The target is the transcriptional antiterminator Rof from Pleurocapsales: MSNYTPVSCELYDHLEAIATLKQECSLTYKQENGQWAKARGKIVDVYAADGADWCKLSDDTVIRLDQIEDFESN

The starting binder is an antibody Fv, with heavy and light variable domains: VH: QVQLVESGGGSVQPGRSLRLSCEASGFTFSDYAMHWVRQPPGKGLEWVSSINSYGDRTAYADSVKGRFTISRDNARNSLYLQMNSLRLEDTAFYYCAKGKGGYSIYGSGFGYWGQGTLVTVSS VL: QSVLTQPPSASGTPGQRVTISCSGSSSNFENALMYWYQQLPGTAPKLLIYRDDDRPSGVPDRFSGSRSGTSASLAISGLRSEDEADYYCAARPSDPDKPPVFGTGTKVTVL

The site spans helical residues around target E10, a strand surface bearing W36 and K38, and the acid-rich stretch from E69 to E72. Heavy CDR-H2 faces E10, CDR-H3 runs along the acidic stretch, and the light chain covers W36 and K38.

Numbering is sequential along each chain, and residues marked heavy or light belong to the antibody. Every structure here is a model, and every effect on binding is a prediction. Each candidate is compared with the template, the best design so far.

## Light 54, glutamine

Q: What does D to Q at light position 54, in CDR-L2, do?

A: The modelled interaction gets weaker, and the template stands. The aspartate forms salt bridges with target K38 and R40. Glutamine cannot be placed reliably, but the missing negative charge is a plausible cause.

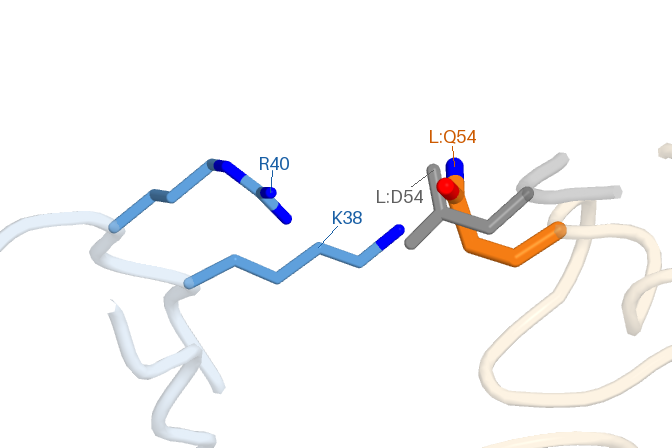
D to Q at light 54 near target K38 and R40, with the old side chain gray, the new one orange and target residues blue. Throughout, dashed lines are the polar contacts of just the one model drawn; a bond that most other predictions lack is treated as absent in the text.

## Light 54, glutamate

Q: How about D to E at light position 54?

A: This is a far better predicted binder and becomes the template. Glutamate gives up target R40 but keeps the salt bridge to K38 and now packs against it. An acid with longer reach seems to suit this lysine.

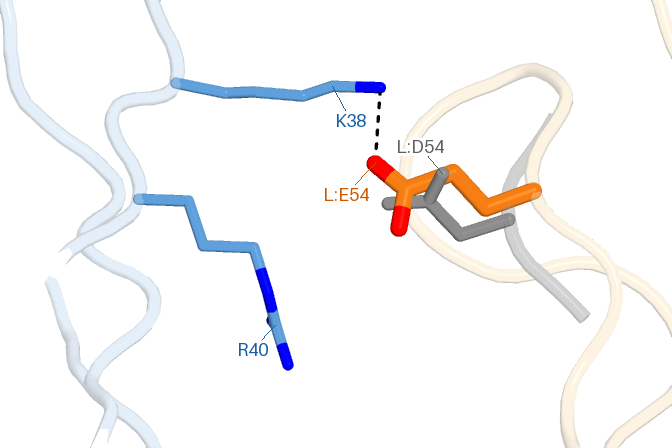
D to E at light 54, with target K38 and R40.

## Heavy 53, arginine

Q: What follows from S to R at heavy position 53, in CDR-H2?

A: The calculation strongly disfavors it, so serine stays. Serine hydrogen-bonds to target E10 and H14. Arginine makes a salt bridge to E10, but heavy N52 loses E10 and heavy Y54 loses its hydrogen bond to target D13. Its bulk probably disturbs the loop's fit.

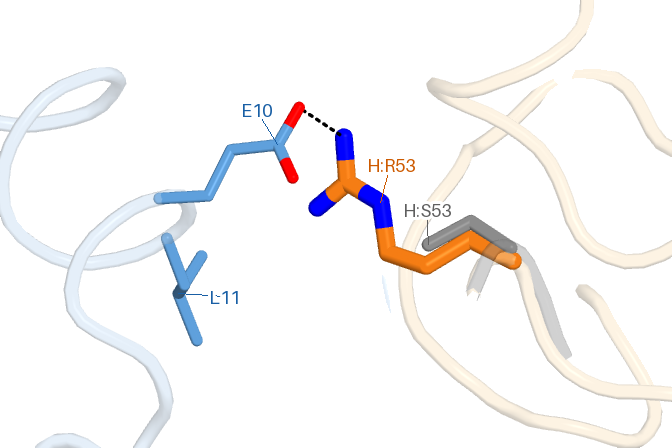
S to R at heavy 53 near target E10 and L11, with the old binder laid onto the new pose.

## Heavy 53, histidine

Q: And S to H at heavy position 53?

A: Again the modelled interaction gets much weaker, and serine stays. No dependable pose emerges to show what replaces its hydrogen bonds. Together, these substitutions suggest that only a small residue fits here.

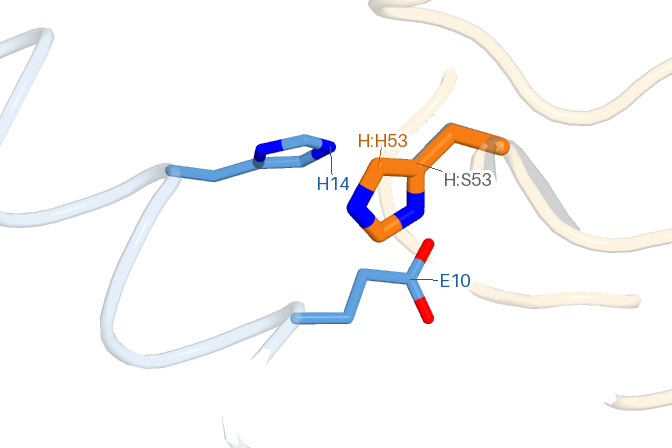
S to H at heavy 53 near target E10 and H14, with the variant laid onto the earlier design's pose.

## Heavy 102

Q: How does G to N at heavy position 102, in CDR-H3, fare?

A: It is predicted to boost binding and joins the template. The backbone hydrogen bonds to target D70 and F71 persist, while the new side chain rests against F71. The gain likely comes from adding contact without disturbing that pairing.

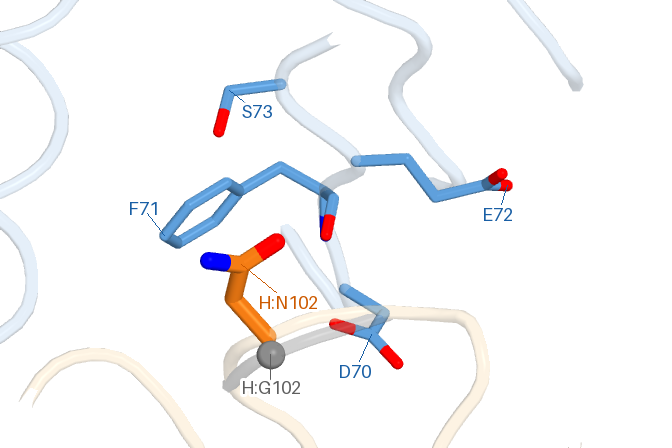
G to N at heavy 102, with target D70, F71, E72 and S73.

## Heavy 104

Q: What comes of S to R at heavy position 104, in CDR-H3?

A: This candidate is a much poorer predicted binder and is dropped. Serine hydrogen-bonds to target E69 and, through its backbone, to D70. Arginine loses those bonds and reaches the target I68 backbone instead, while heavy R57 and Y103 lose contacts with E10. Nearby acids evidently do not guarantee a place for arginine.

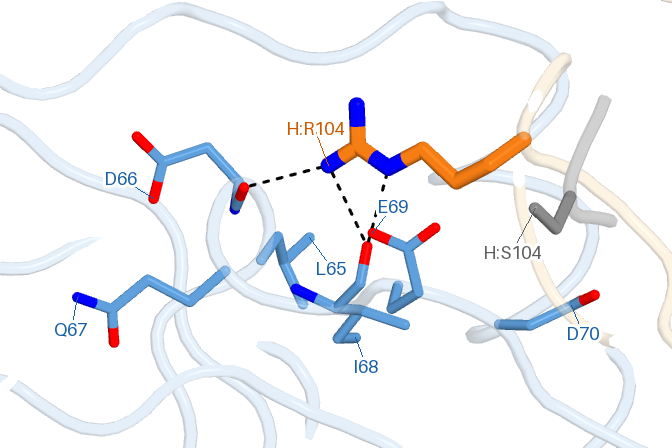
S to R at heavy 104, with target L65 through D70.

## Heavy 52

Q: What happens with N to G at heavy position 52, in CDR-H2?

A: The calculation favors it, making it the template. Asparagine hydrogen-bonds to and packs against target E10, which glycine hardly reaches, but heavy Y54 now leans on target D13. Perhaps the loop settles better without that side chain.

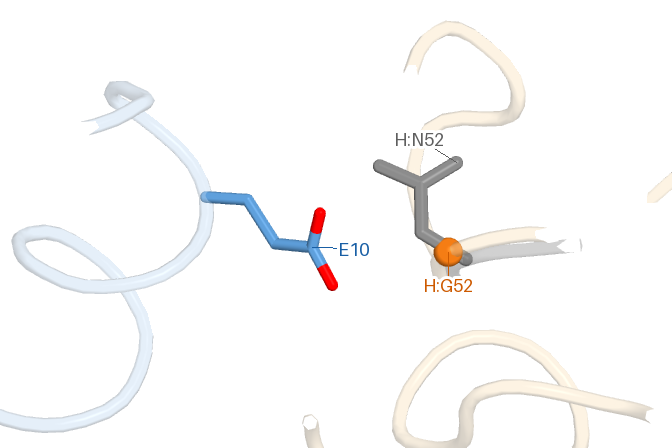
N to G at heavy 52, with target E10.

## Light 94

Q: Does S to E at light position 94, in CDR-L3, matter?

A: Predicted binding is essentially unchanged, and serine is kept. Both residues hydrogen-bond to target K30 through the backbone, and the added acid forms no salt bridge.

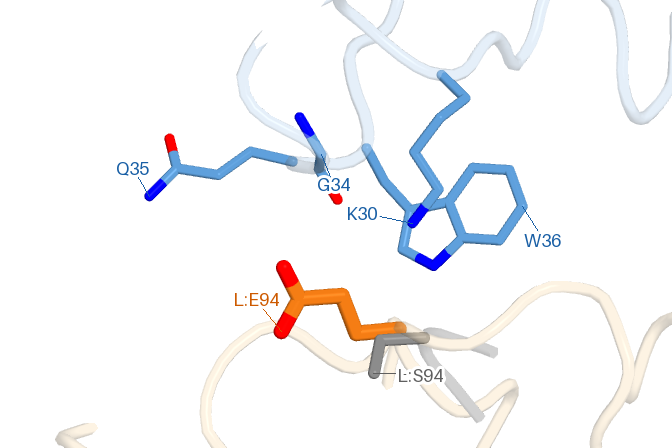
S to E at light 94, with target K30, G34, Q35 and W36.

## Heavy 54 and 106, light 50

Q: What if Y to S at heavy position 54, Y to Q at heavy position 106 and Y to R at light position 50 come together?

A: The set is predicted to diminish binding sharply and is discarded. In the template, heavy Y54 packs on target E10 and D13, framework light Y50 hydrogen-bonds to E72, and heavy Y106 only grazes E69. The candidate has no trustworthy pose, and no single substitution can be blamed.

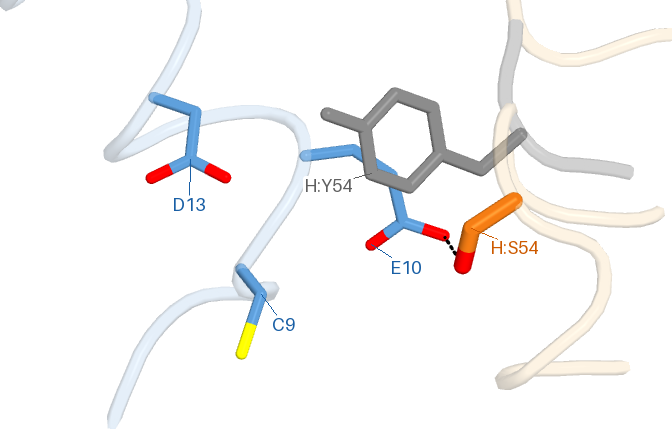
Y to S at heavy 54, with target C9, E10 and D13.

## Heavy 107

Q: Where does G to R at heavy position 107, in CDR-H3, lead?

A: The modelled interaction gets far weaker, so glycine remains. Glycine scarcely meets target E69, whereas arginine forms a salt bridge with it and packs on W36. However, packing is lost between heavy Y103 and D70, light Y50 and E72, and light R92 and E69. The newcomer may crowd its neighbors.

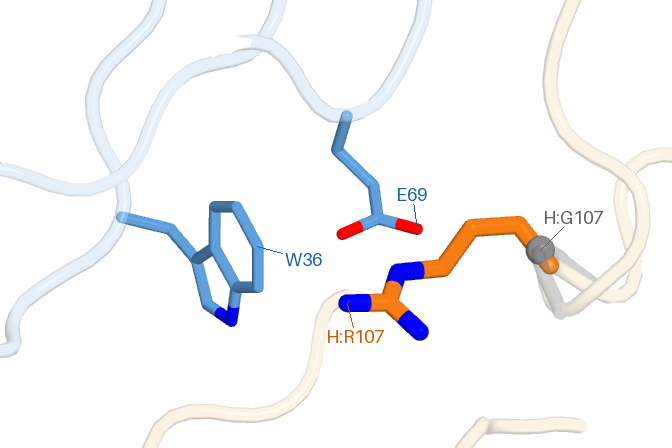
G to R at heavy 107, with target W36 and E69.

## Heavy 31

Q: What about D to N at heavy position 31, in CDR-H1?

A: The calculation is indifferent, and the template stands. Asparagine packs against target H14, which aspartate only brushes, but this contact appears to add little.

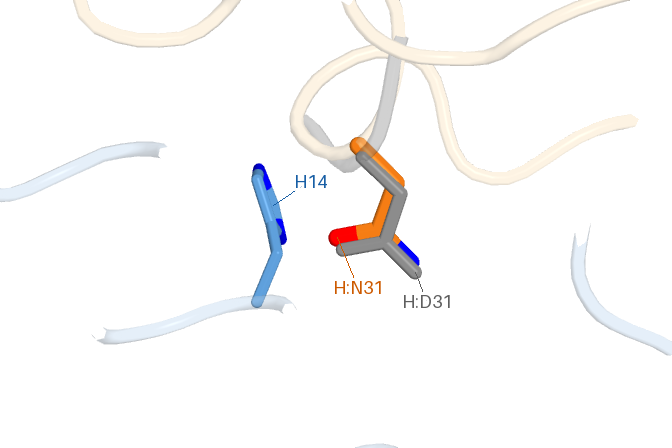
D to N at heavy 31, with target H14.

## Heavy 101

Q: How does G to F at heavy position 101, in CDR-H3, turn out?

A: It is heavily disfavored by the calculation and is not kept. The ring lies against target D70, F71 and E72, where glycine makes little contact. Yet heavy Y103 stops packing on D70 and light Y50 on E72, suggesting that the ring wedges them away.

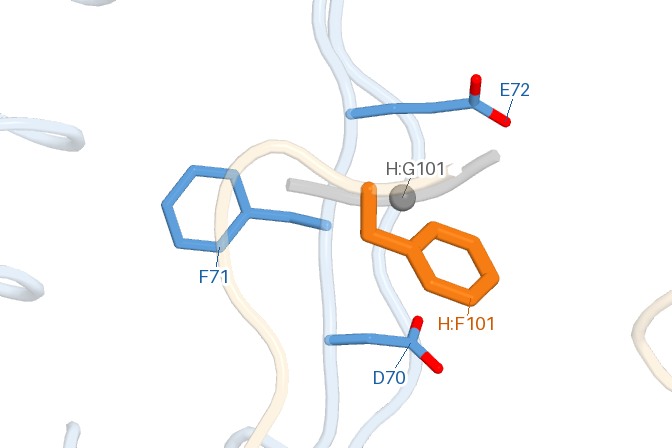
G to F at heavy 101, with target D70, F71 and E72.

## Heavy 57

Q: What is the effect of R to Y at heavy position 57, in CDR-H2?

A: The result is a far poorer predicted binder, so arginine stays. Arginine packs on target S8 and forms a salt bridge with E10, while tyrosine finds no lasting partner. Light Y50 also loses target E72, so that salt bridge may help position the whole antibody.

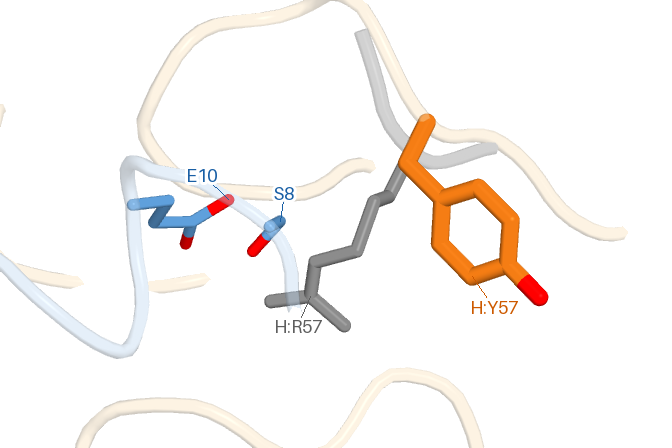
R to Y at heavy 57, with target S8 and E10.

## Light 33

Q: What does L to I at light position 33, in CDR-L1, bring?

A: The modelled interaction holds about level, and leucine is retained. Both hydrophobic side chains sit against target W36, which seems to accept either shape.

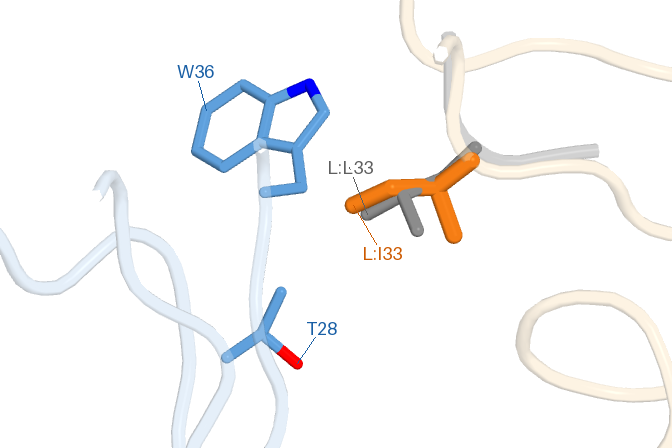
L to I at light 33, with target T28 and W36.

## Light 92, 93 and 96

Q: How do R to K at light position 92, P to L at position 93 and P to F at position 96 fare together in CDR-L3?

A: The modelled interaction gets stronger, and all three enter the template. Lysine preserves arginine's salt bridge to target E69 and its packing on W36. Leucine, like proline, only skims W36. Phenylalanine packs against target K30, W36, Q67 and E69, where proline had no consistent contact. That is a tempting explanation, but no candidate isolates it.

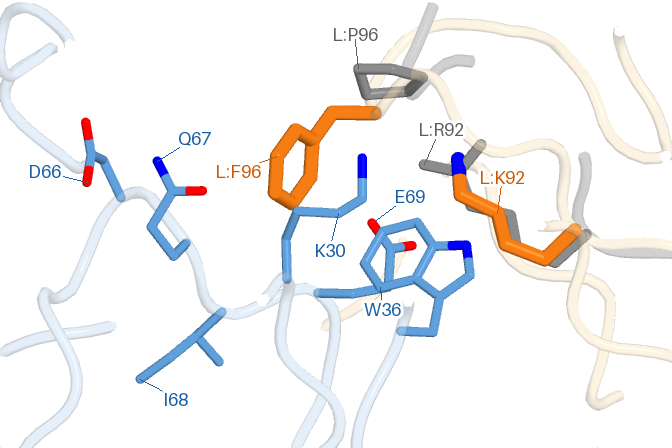
P to F at light 96 and R to K at light 92, with target K30, W36 and D66 through E69.

## Light 93

Q: What follows from L to V at light position 93?

A: Predicted binding hardly moves, so leucine stays. Valine gains a backbone hydrogen bond to target W36, which leucine only skims, with no evident benefit.

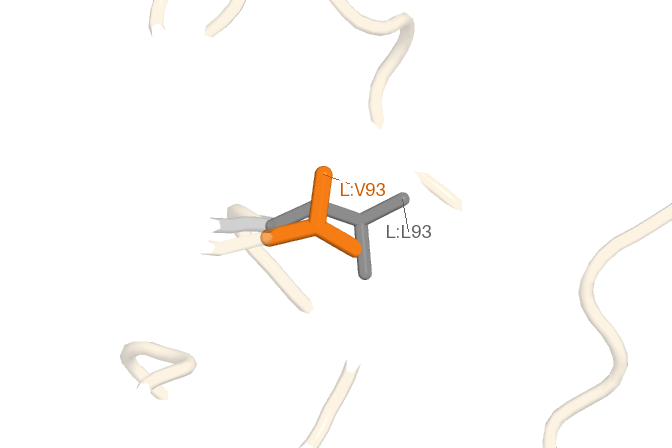
L to V at light 93, with no target residue close enough to be drawn.

## The design and its target

The best design carries heavy G52 and N102 with light E54, K92, L93 and F96. It is a far better predicted binder than the start, with a confidently modelled interface: VH: QVQLVESGGGSVQPGRSLRLSCEASGFTFSDYAMHWVRQPPGKGLEWVSSIGSYGDRTAYADSVKGRFTISRDNARNSLYLQMNSLRLEDTAFYYCAKGKGNYSIYGSGFGYWGQGTLVTVSS VL: QSVLTQPPSASGTPGQRVTISCSGSSSNFENALMYWYQQLPGTAPKLLIYRDDERPSGVPDRFSGSRSGTSASLAISGLRSEDEADYYCAAKLSDFDKPPVFGTGTKVTVL

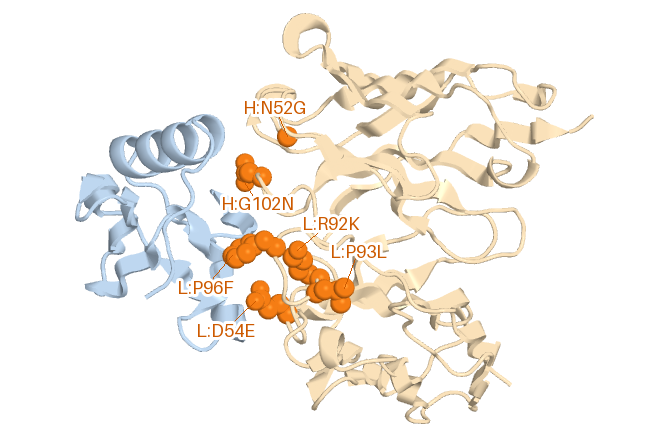
The whole final complex, with the target pale blue, the binder pale orange and side chains that differ from the start as orange spheres.

Around target E10, the predictions favor glycine at heavy 52, a small hydrogen-bonding serine at heavy 53 and a positive charge at heavy 57, with heavy Y54 against D13. Along target E69 to E72, they favor CDR-H3 backbone bonding, asparagine at heavy 102 and serine at heavy 104. Heavy Y103 packs there, while heavy K100 and light Y50 hold E72.

Target K38 is best served by an acid at light 54, preferably glutamate. Near target W36 and E69, the favored arrangement has an aliphatic residue at light 33, a positive charge at light 92 and an aromatic ring at light 96, though the last two were tested only as part of a group.

The predictions argue against removing the charges at light 54 and heavy 57, and against bulky residues at heavy 53, 101, 104 and 107. On this acidic surface, even a new salt bridge can come with weaker predicted binding when established contacts are lost.